A glutamate on one helix of Tim10, a subunit of the mitochondrial inner membrane import machinery, takes hydrogen bonds from two loops of the starting nanobody. Around it lie other charged residues and a methionine-rich stretch of a second helix.

Target sequence: MDPLRAQQLAAELEVEMMADMYNRMTSACHRKCVPPHYKEAELSKGESVCLDRCVSKYLDIHERMGKKLTELSMQDEELMKRAQQSSGPV

Starting binder: EVKLVESGGGLVQPGGSLRLSCAASGGPSFGYTMGWYRQTPGKQRDLVADITSGGSTDYGDSVKGRFTISRDNTKNTVYLQMNSLKPEDTAVYYCARIPYFPVGPVVVTFEYWGQGTQVTVSS

This is the structural model for those sequences.
Amino acid sequence: MDPLRAQQLAAELEVEMMADMYNRMTSACHRKCVPPHYKEAELSKGESVCLDRCVSKYLDIHERMGKKLTELSMQDEELMKRAQQSSGPV
Amino acid sequence: EVKLVESGGGLVQPGGSLRLSCAASGGPSFGYTMGWYRQTPGKQRDLVADITSGGSTDYGDSVKGRFTISRDNTKNTVYLQMNSLKPEDTAVYYCARIPYFPVGPVVVTFEYWGQGTQVTVSS
């Protein structure tokens, strides 16, 4: 595969994954903060505060969990490399 | 295309201060953790500090209390204030934008790195 084409495909995948995260976050915060039956066209002050806090927490959890899961995966990979290096380095 | 440009490095005496800046362009900062990593020759890049899009910060143990990370989402810029610098802080400092996307049992990442800026702490 052409390195430039591979980079373009990775960028497209990133956009799709960010859109998926955005849609999941929007759905979760909408369910939490906005009643299923709208009485007004505009959000109330309380709904807006709830949404701001929900979005901020969602993003913090998402980003920190991803970092933590990556760290745990790297710990497992490092243990595997040490076992391999006892038979010879690369 | 995402582009990260570091600035603010240089030579400083022990006990001195520097402020690093990293400007990001070509993509949104929404949903992305940004951070600073450093590397000395022959070693892996170590986390110095990172900051979530919501403002939550994390620091490497050796820099806690001396370094402060902040971000300005309106300028897509992250800053590292480095105080009480020590010779062991000498390294190339890299800015990074690292999103994490869990997909079932795996985490997919799209890491973007700057070119690095040299910080040298010596008398």

That glutamate is Glu63. Every structure here is modelled, and every binding outcome is a prediction drawn from the modelled interface, not a measurement. Substitutions are always in the binder's loops (CDR1 to CDR3); other residues belong to the target unless assigned to the binder. Each trial modifies the incumbent, the best design so far, and only improvements carry forward.

## Trial 1

Problem: CDR3 prolines 99 and 102 graze Glu14 and His62, respectively. What follows from changing proline 99 to tyrosine and proline 102 to valine?

Solution: Computed binding goes up sharply, giving a new incumbent. The tyrosine rests against Met18, and the valine against His62, Met65 and Leu69. Together they probably bury more nonpolar surface.

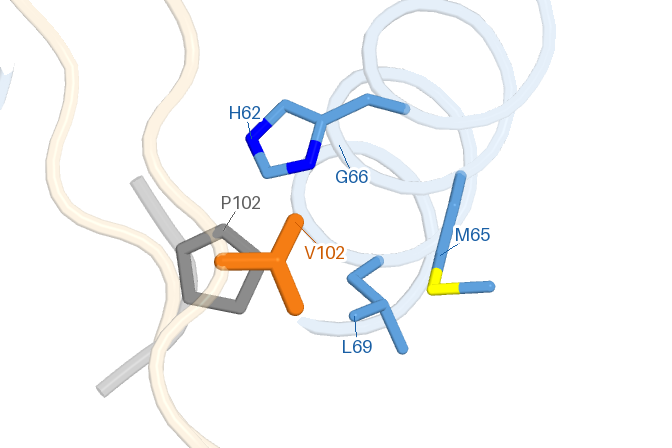
Proline 102 to valine, with the old side chain gray, the new one orange, and target His62, Met65 and Leu69 blue. Only one of the repeated predictions is pictured each time, with dashes for its possible hydrogen bonds; only those that persist from model to model count as bonds in the text.

## Trial 2

Problem: CDR2 positions 52 and 53 hydrogen-bond to Asp60 and Glu63, respectively. What about threonine 52 to lysine with serine 53 to asparagine?

Solution: Computed binding goes far down. No reliable bound structure emerges, so disruption of those bonds is only a guess.

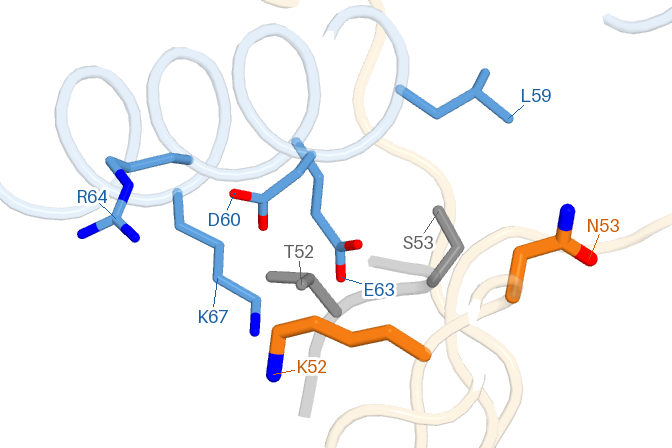
Threonine 52 to lysine and serine 53 to asparagine, near Asp60 and Glu63.

## Trial 3

Problem: CDR1 position 30 touches Met18, Tyr22 and Leu59; CDR3 position 107 touches Gly66 and Leu69. How do phenylalanine 30 to leucine and valine 107 to glutamine fare?

Solution: Computed binding goes down. Leucine keeps only Tyr22 and glutamine only Leu69, suggesting poorer hydrophobic coverage.

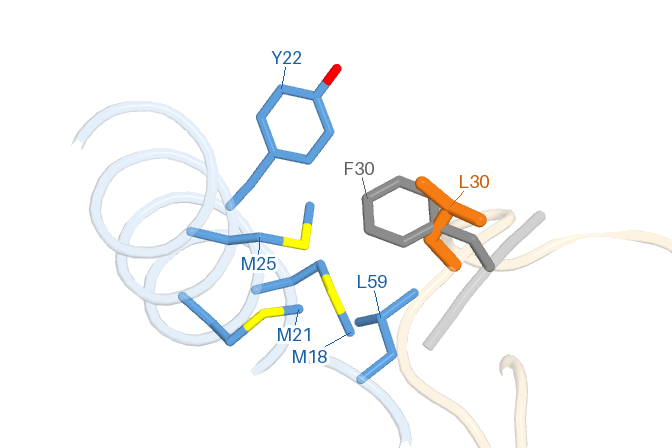
Phenylalanine 30 to leucine, beside Met18, Tyr22 and Leu59.

## Trial 4

Problem: CDR1 position 32 skims Glu63. CDR3 position 100 lies against Glu63, Gly66 and Lys67, with a backbone hydrogen bond to His62. What do tyrosine 32 to lysine and tyrosine 100 to asparagine do?

Solution: They send computed binding steeply down. The modelled complex is too uncertain for contacts to explain why.

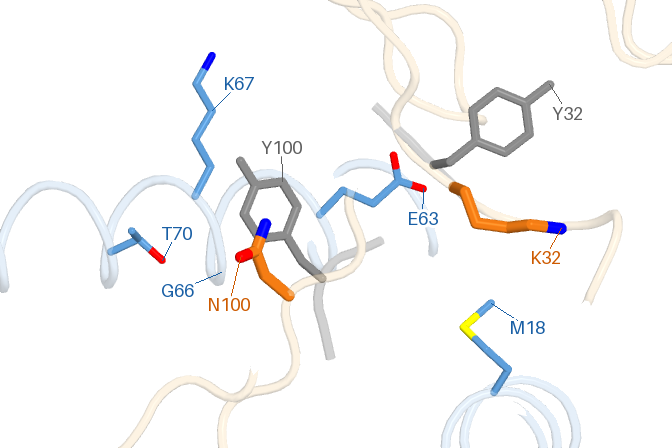
Tyrosine 32 to lysine and tyrosine 100 to asparagine, with Glu63, Gly66 and Lys67.

## Trial 5

Problem: Binder positions 32 and 54 (CDR2) scarcely reach Glu63 and Asp60, respectively. What comes of tyrosine 32 to arginine and glycine 54 to arginine?

Solution: Computed binding drops sharply. Binder Arg54 meets Asp60, but binder Thr52 and Ser56 lose their hydrogen bonds to it. Complementary charge apparently cannot make up for a disturbed network.

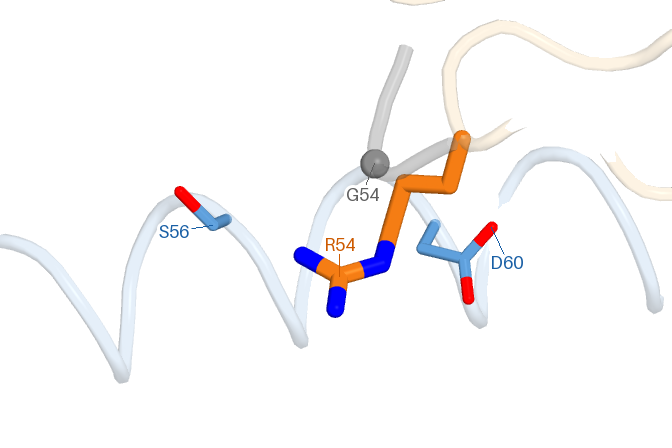
Glycine 54 to arginine, beside target Ser56 and Asp60.

## Trial 6

Problem: Binder Ser53 hydrogen-bonds to Glu63, and CDR3 position 112 to Glu14. Where do serine 53 to glutamate and tyrosine 112 to phenylalanine lead?

Solution: Computed binding goes down a long way. Both side-chain bonds vanish with the hydroxyls, although the glutamate keeps its backbone bond and touches Leu59. It may also repel Glu63.

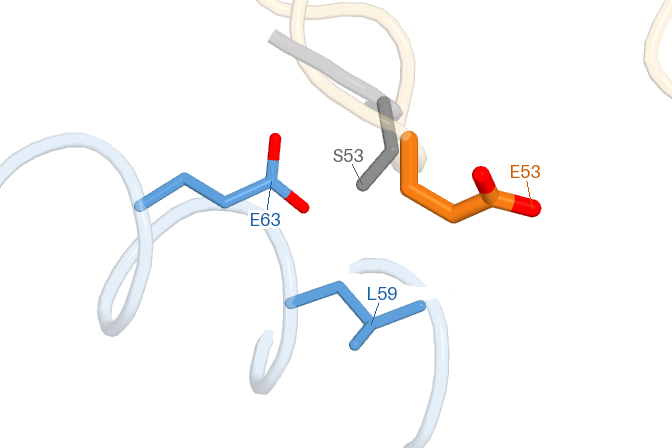
Serine 53 to glutamate, near Leu59 and Glu63.

## Trial 7

Problem: CDR2 position 50 forms a salt bridge with Lys67, while CDR3 position 103 grazes Met17. What about aspartate 50 to phenylalanine and valine 103 to isoleucine?

Solution: Computed binding falls. The ring lies against Lys67 and the isoleucine against Met17, which probably fails to repay the lost salt bridge.

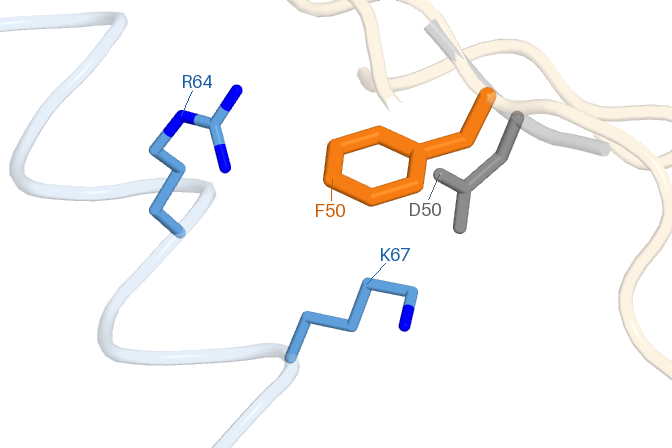
Aspartate 50 to phenylalanine, beside Arg64 and Lys67.

## Trial 8

Problem: Binder Phe30 contacts Met18, Tyr22 and Leu59; binder Gly54 hardly meets Asp60. How do phenylalanine 30 to tryptophan and glycine 54 to proline fare?

Solution: Computed binding goes up, and both join the incumbent. Tryptophan adds Met21 and Met25, while proline settles against target Ser56, Leu59 and Asp60. Broader packing, a stiffer loop or both could be responsible.

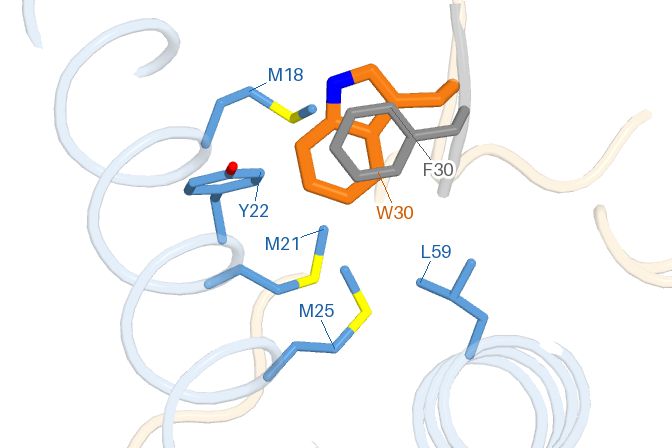
Phenylalanine 30 to tryptophan, among Met18, Met21, Tyr22, Met25 and Leu59.

## Trial 9

Problem: Binder Trp30 now spans that hydrophobic patch, and binder Val107 touches Gly66 and Leu69. What follows from tryptophan 30 to methionine with valine 107 to tyrosine?

Solution: The pair brings computed binding down. Tyrosine adds a hydrogen bond to the Gly66 backbone, but methionine retains only Tyr22. Losing the broad ring likely outweighs the gain.

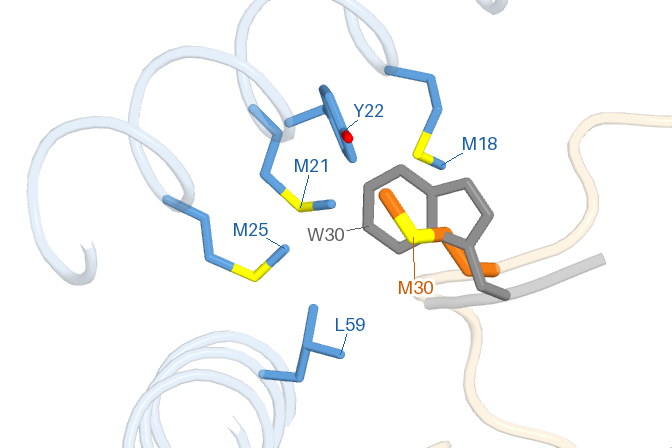
Tryptophan 30 to methionine, with Met21, Tyr22 and Met25.

## Trial 10

Problem: Binder Tyr100 covers Glu63, Gly66 and Lys67; its neighbour at 101 covers Met17, Met18 and Met21. What do tyrosine 100 to glutamine and phenylalanine 101 to tyrosine do?

Solution: Computed binding goes down. Glutamine hydrogen-bonds to the Lys67 backbone and the new tyrosine to Asp20, but both pack less widely, which may cost more than these bonds return.

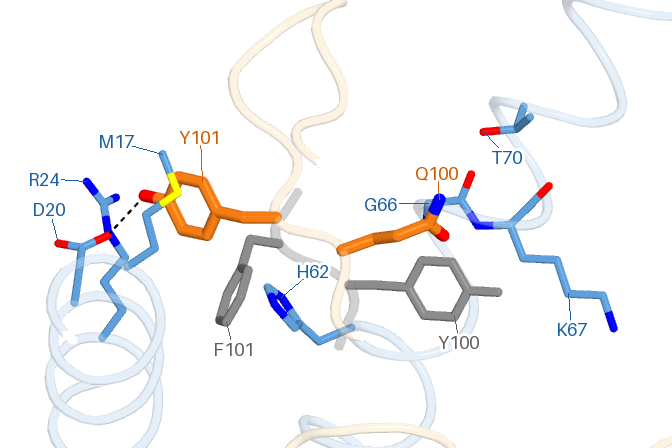
Tyrosine 100 to glutamine and phenylalanine 101 to tyrosine, near Met17, Asp20, Gly66 and Lys67.

## Trial 11

Problem: Binder Asp50 pairs with Lys67, and binder Ser53 bonds to Glu63. What comes of aspartate 50 to asparagine and serine 53 to arginine?

Solution: Computed binding plunges. Arginine forms a salt bridge with Asp60, but the bridge from position 50 and the serine's hydroxyl bond disappear. The original pairings seem to fit better.

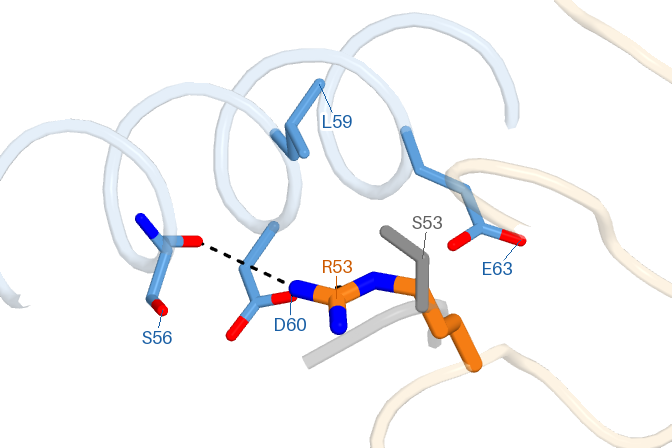
Serine 53 to arginine, beside Asp60 and Glu63.

## Trial 12

Problem: Binder Tyr32 skims Glu63, while binder Phe101 contacts Met17, Met18 and Met21. What about tyrosine 32 to threonine and phenylalanine 101 to histidine?

Solution: Computed binding goes up, making this the incumbent. Threonine makes little contact; histidine touches Met17 and hydrogen-bonds to its backbone. Binder Arg97 regains a salt bridge with Glu14, binder Tyr99 reaches Met17, and binder Trp30 trades much of its packing for a backbone bond to Tyr22. The benefit may come from this wider resettling.

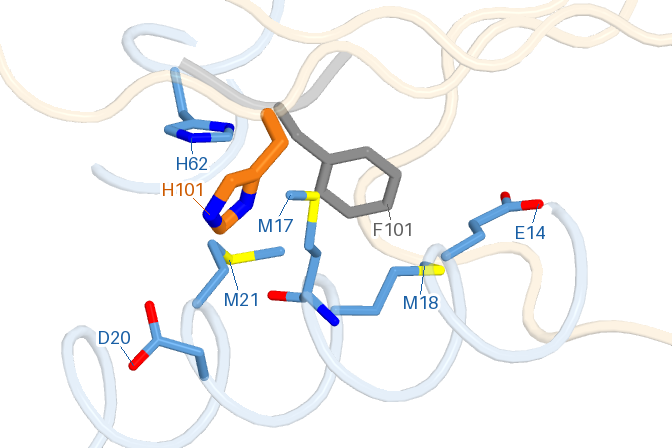
Phenylalanine 101 to histidine, near Met17, Met18 and Met21.

## Trial 13

Problem: Binder Tyr99 touches Glu14, Met17, Met18 and His62; binder Val107 touches Gly66 and Leu69. How do tyrosine 99 to leucine and valine 107 to phenylalanine fare?

Solution: Computed binding declines. Phenylalanine adds Thr70, but leucine misses Met17 and His62, suggesting that the tyrosine's reach across both helices matters.

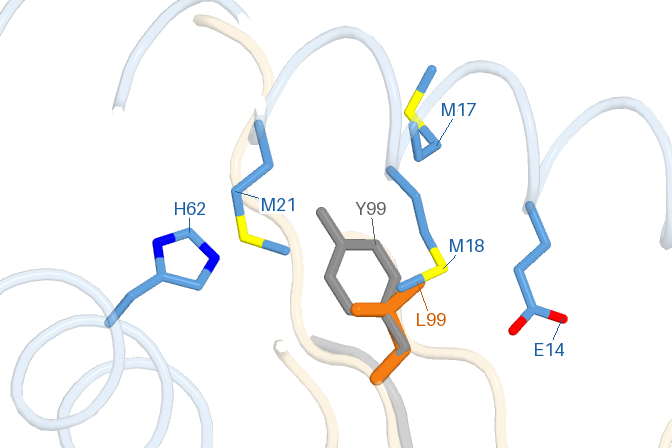
Tyrosine 99 to leucine, among Glu14, Met17, Met18 and His62.

## Trial 14

Problem: CDR1 position 33 bonds to Glu63 through backbone and side chain; CDR3 position 110 covers Leu13, Glu14 and Met17. Where do threonine 33 to isoleucine and phenylalanine 110 to tyrosine lead?

Solution: Computed binding goes down steeply. Isoleucine loses both hydrogen bonds, and tyrosine loses Leu13. Depriving Glu63 of a polar partner is a plausible cause.

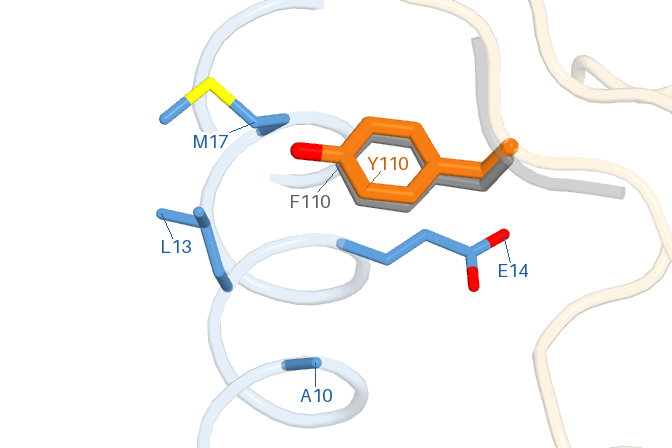
Phenylalanine 110 to tyrosine, beside Leu13, Glu14 and Met17.

## Trial 15

Problem: Binder Tyr100 lies along Gly66, Lys67 and Thr70, and binder His101 bonds to Met17. What follows from tyrosine 100 to serine and histidine 101 to phenylalanine?

Solution: Computed binding falls heavily. Serine hydrogen-bonds to Gly66 and Thr70 but leaves Lys67. Phenylalanine recovers its methionine contacts, while binder Arg97 loses its salt bridge. Small polar groups again seem a poor replacement for the ring at 100.

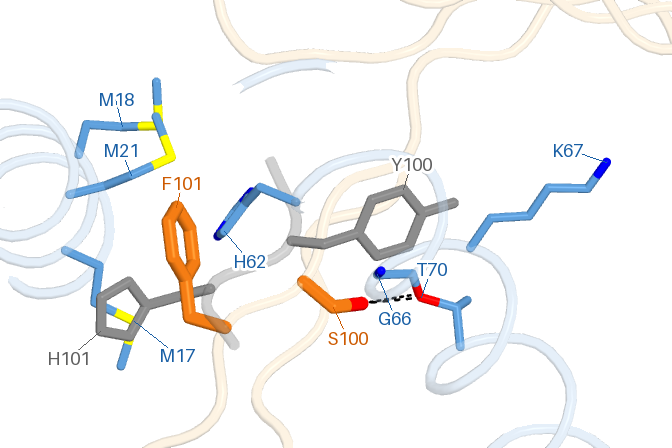
Tyrosine 100 to serine and histidine 101 to phenylalanine, with Met17, Gly66 and Thr70.

## Trial 16

Problem: Binder Pro54 rests on target Ser56, Leu59 and Asp60; binder Tyr99 spans Glu14, Met17, Met18 and His62. What do proline 54 to glycine and tyrosine 99 to leucine do?

Solution: Computed binding goes far down. Glycine holds no lasting contact, and leucine gains Met21 but again misses Met17 and His62. The drop exceeds that of trial 13, hinting that proline contributes, though position 107 also differs.

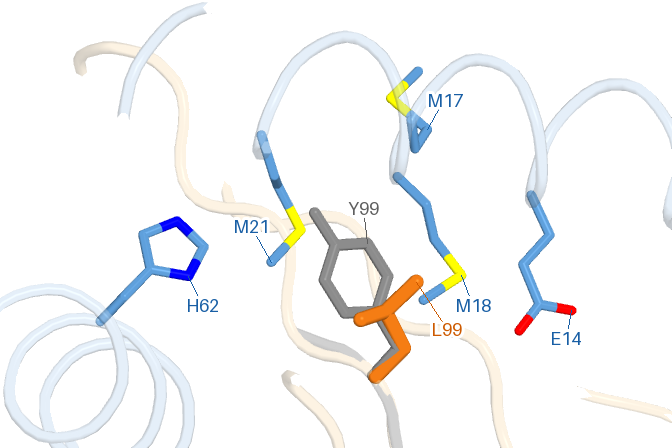
Tyrosine 99 to leucine, near Glu14, Met18 and Met21.

## Trial 17

Problem: Binder Thr33 and Ser53 both hydrogen-bond to Glu63. What comes of threonine 33 to asparagine and serine 53 to tyrosine?

Solution: Computed binding goes down sharply. Asparagine merely rests against Glu63, and tyrosine hardly reaches it. The larger side chains probably cannot reproduce the close bonding geometry.

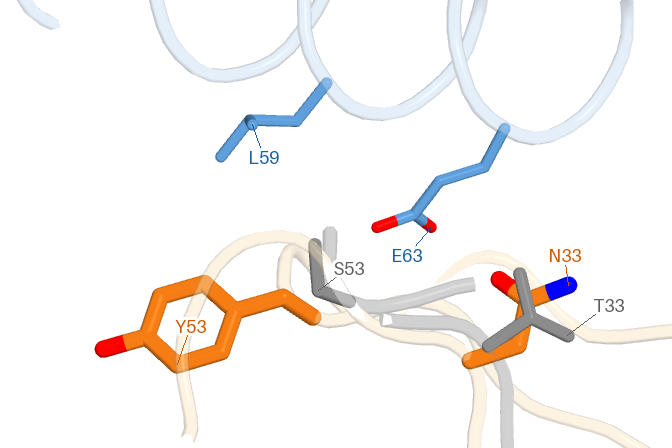
Threonine 33 to asparagine and serine 53 to tyrosine, beside Leu59 and Glu63.

## What the predictions favor

The best design comes from trial 12, with computed binding far above the start. It carries binder Trp30, Thr32, Pro54, Tyr99, His101 and Val102.

Final binder: EVKLVESGGGLVQPGGSLRLSCAASGGPSWGTTMGWYRQTPGKQRDLVADITSPGSTDYGDSVKGRFTISRDNTKNTVYLQMNSLKPEDTAVYYCARIYYHVVGPVVVTFEYWGQGTQVTVSS

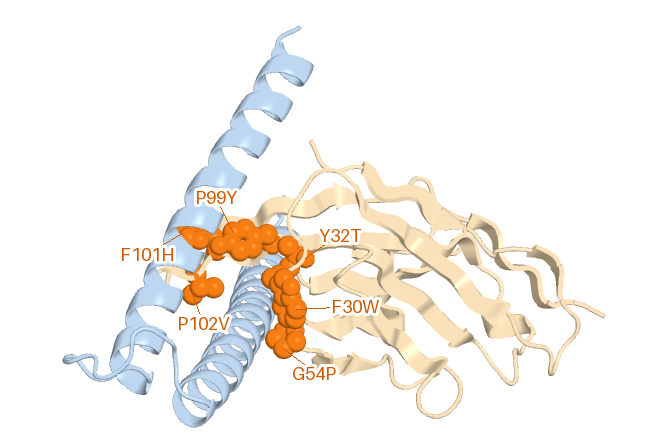
The final complex, with the target pale blue, the binder pale orange and substituted side chains as orange spheres.

The predictions favor a polar core on the binder: small hydroxyl side chains at 33 and 53 for Glu63, and at 52 and 56 for Asp60, with aspartate at 50 for Lys67. Binder Arg97 and Tyr112 supply partners for Glu14.

Around that core, they favor broad rings at 30, 99 and 100, compact nonpolar residues at 54, 102 and 107, phenylalanine at 110, and histidine at 101 together with threonine at 32. Because substitutions come in pairs, each individual preference is an inference.

They disfavor bulky or newly charged residues crowding Asp60 and Glu63, and smaller replacements for those broad rings, even when a new hydrogen bond or salt bridge appears in exchange.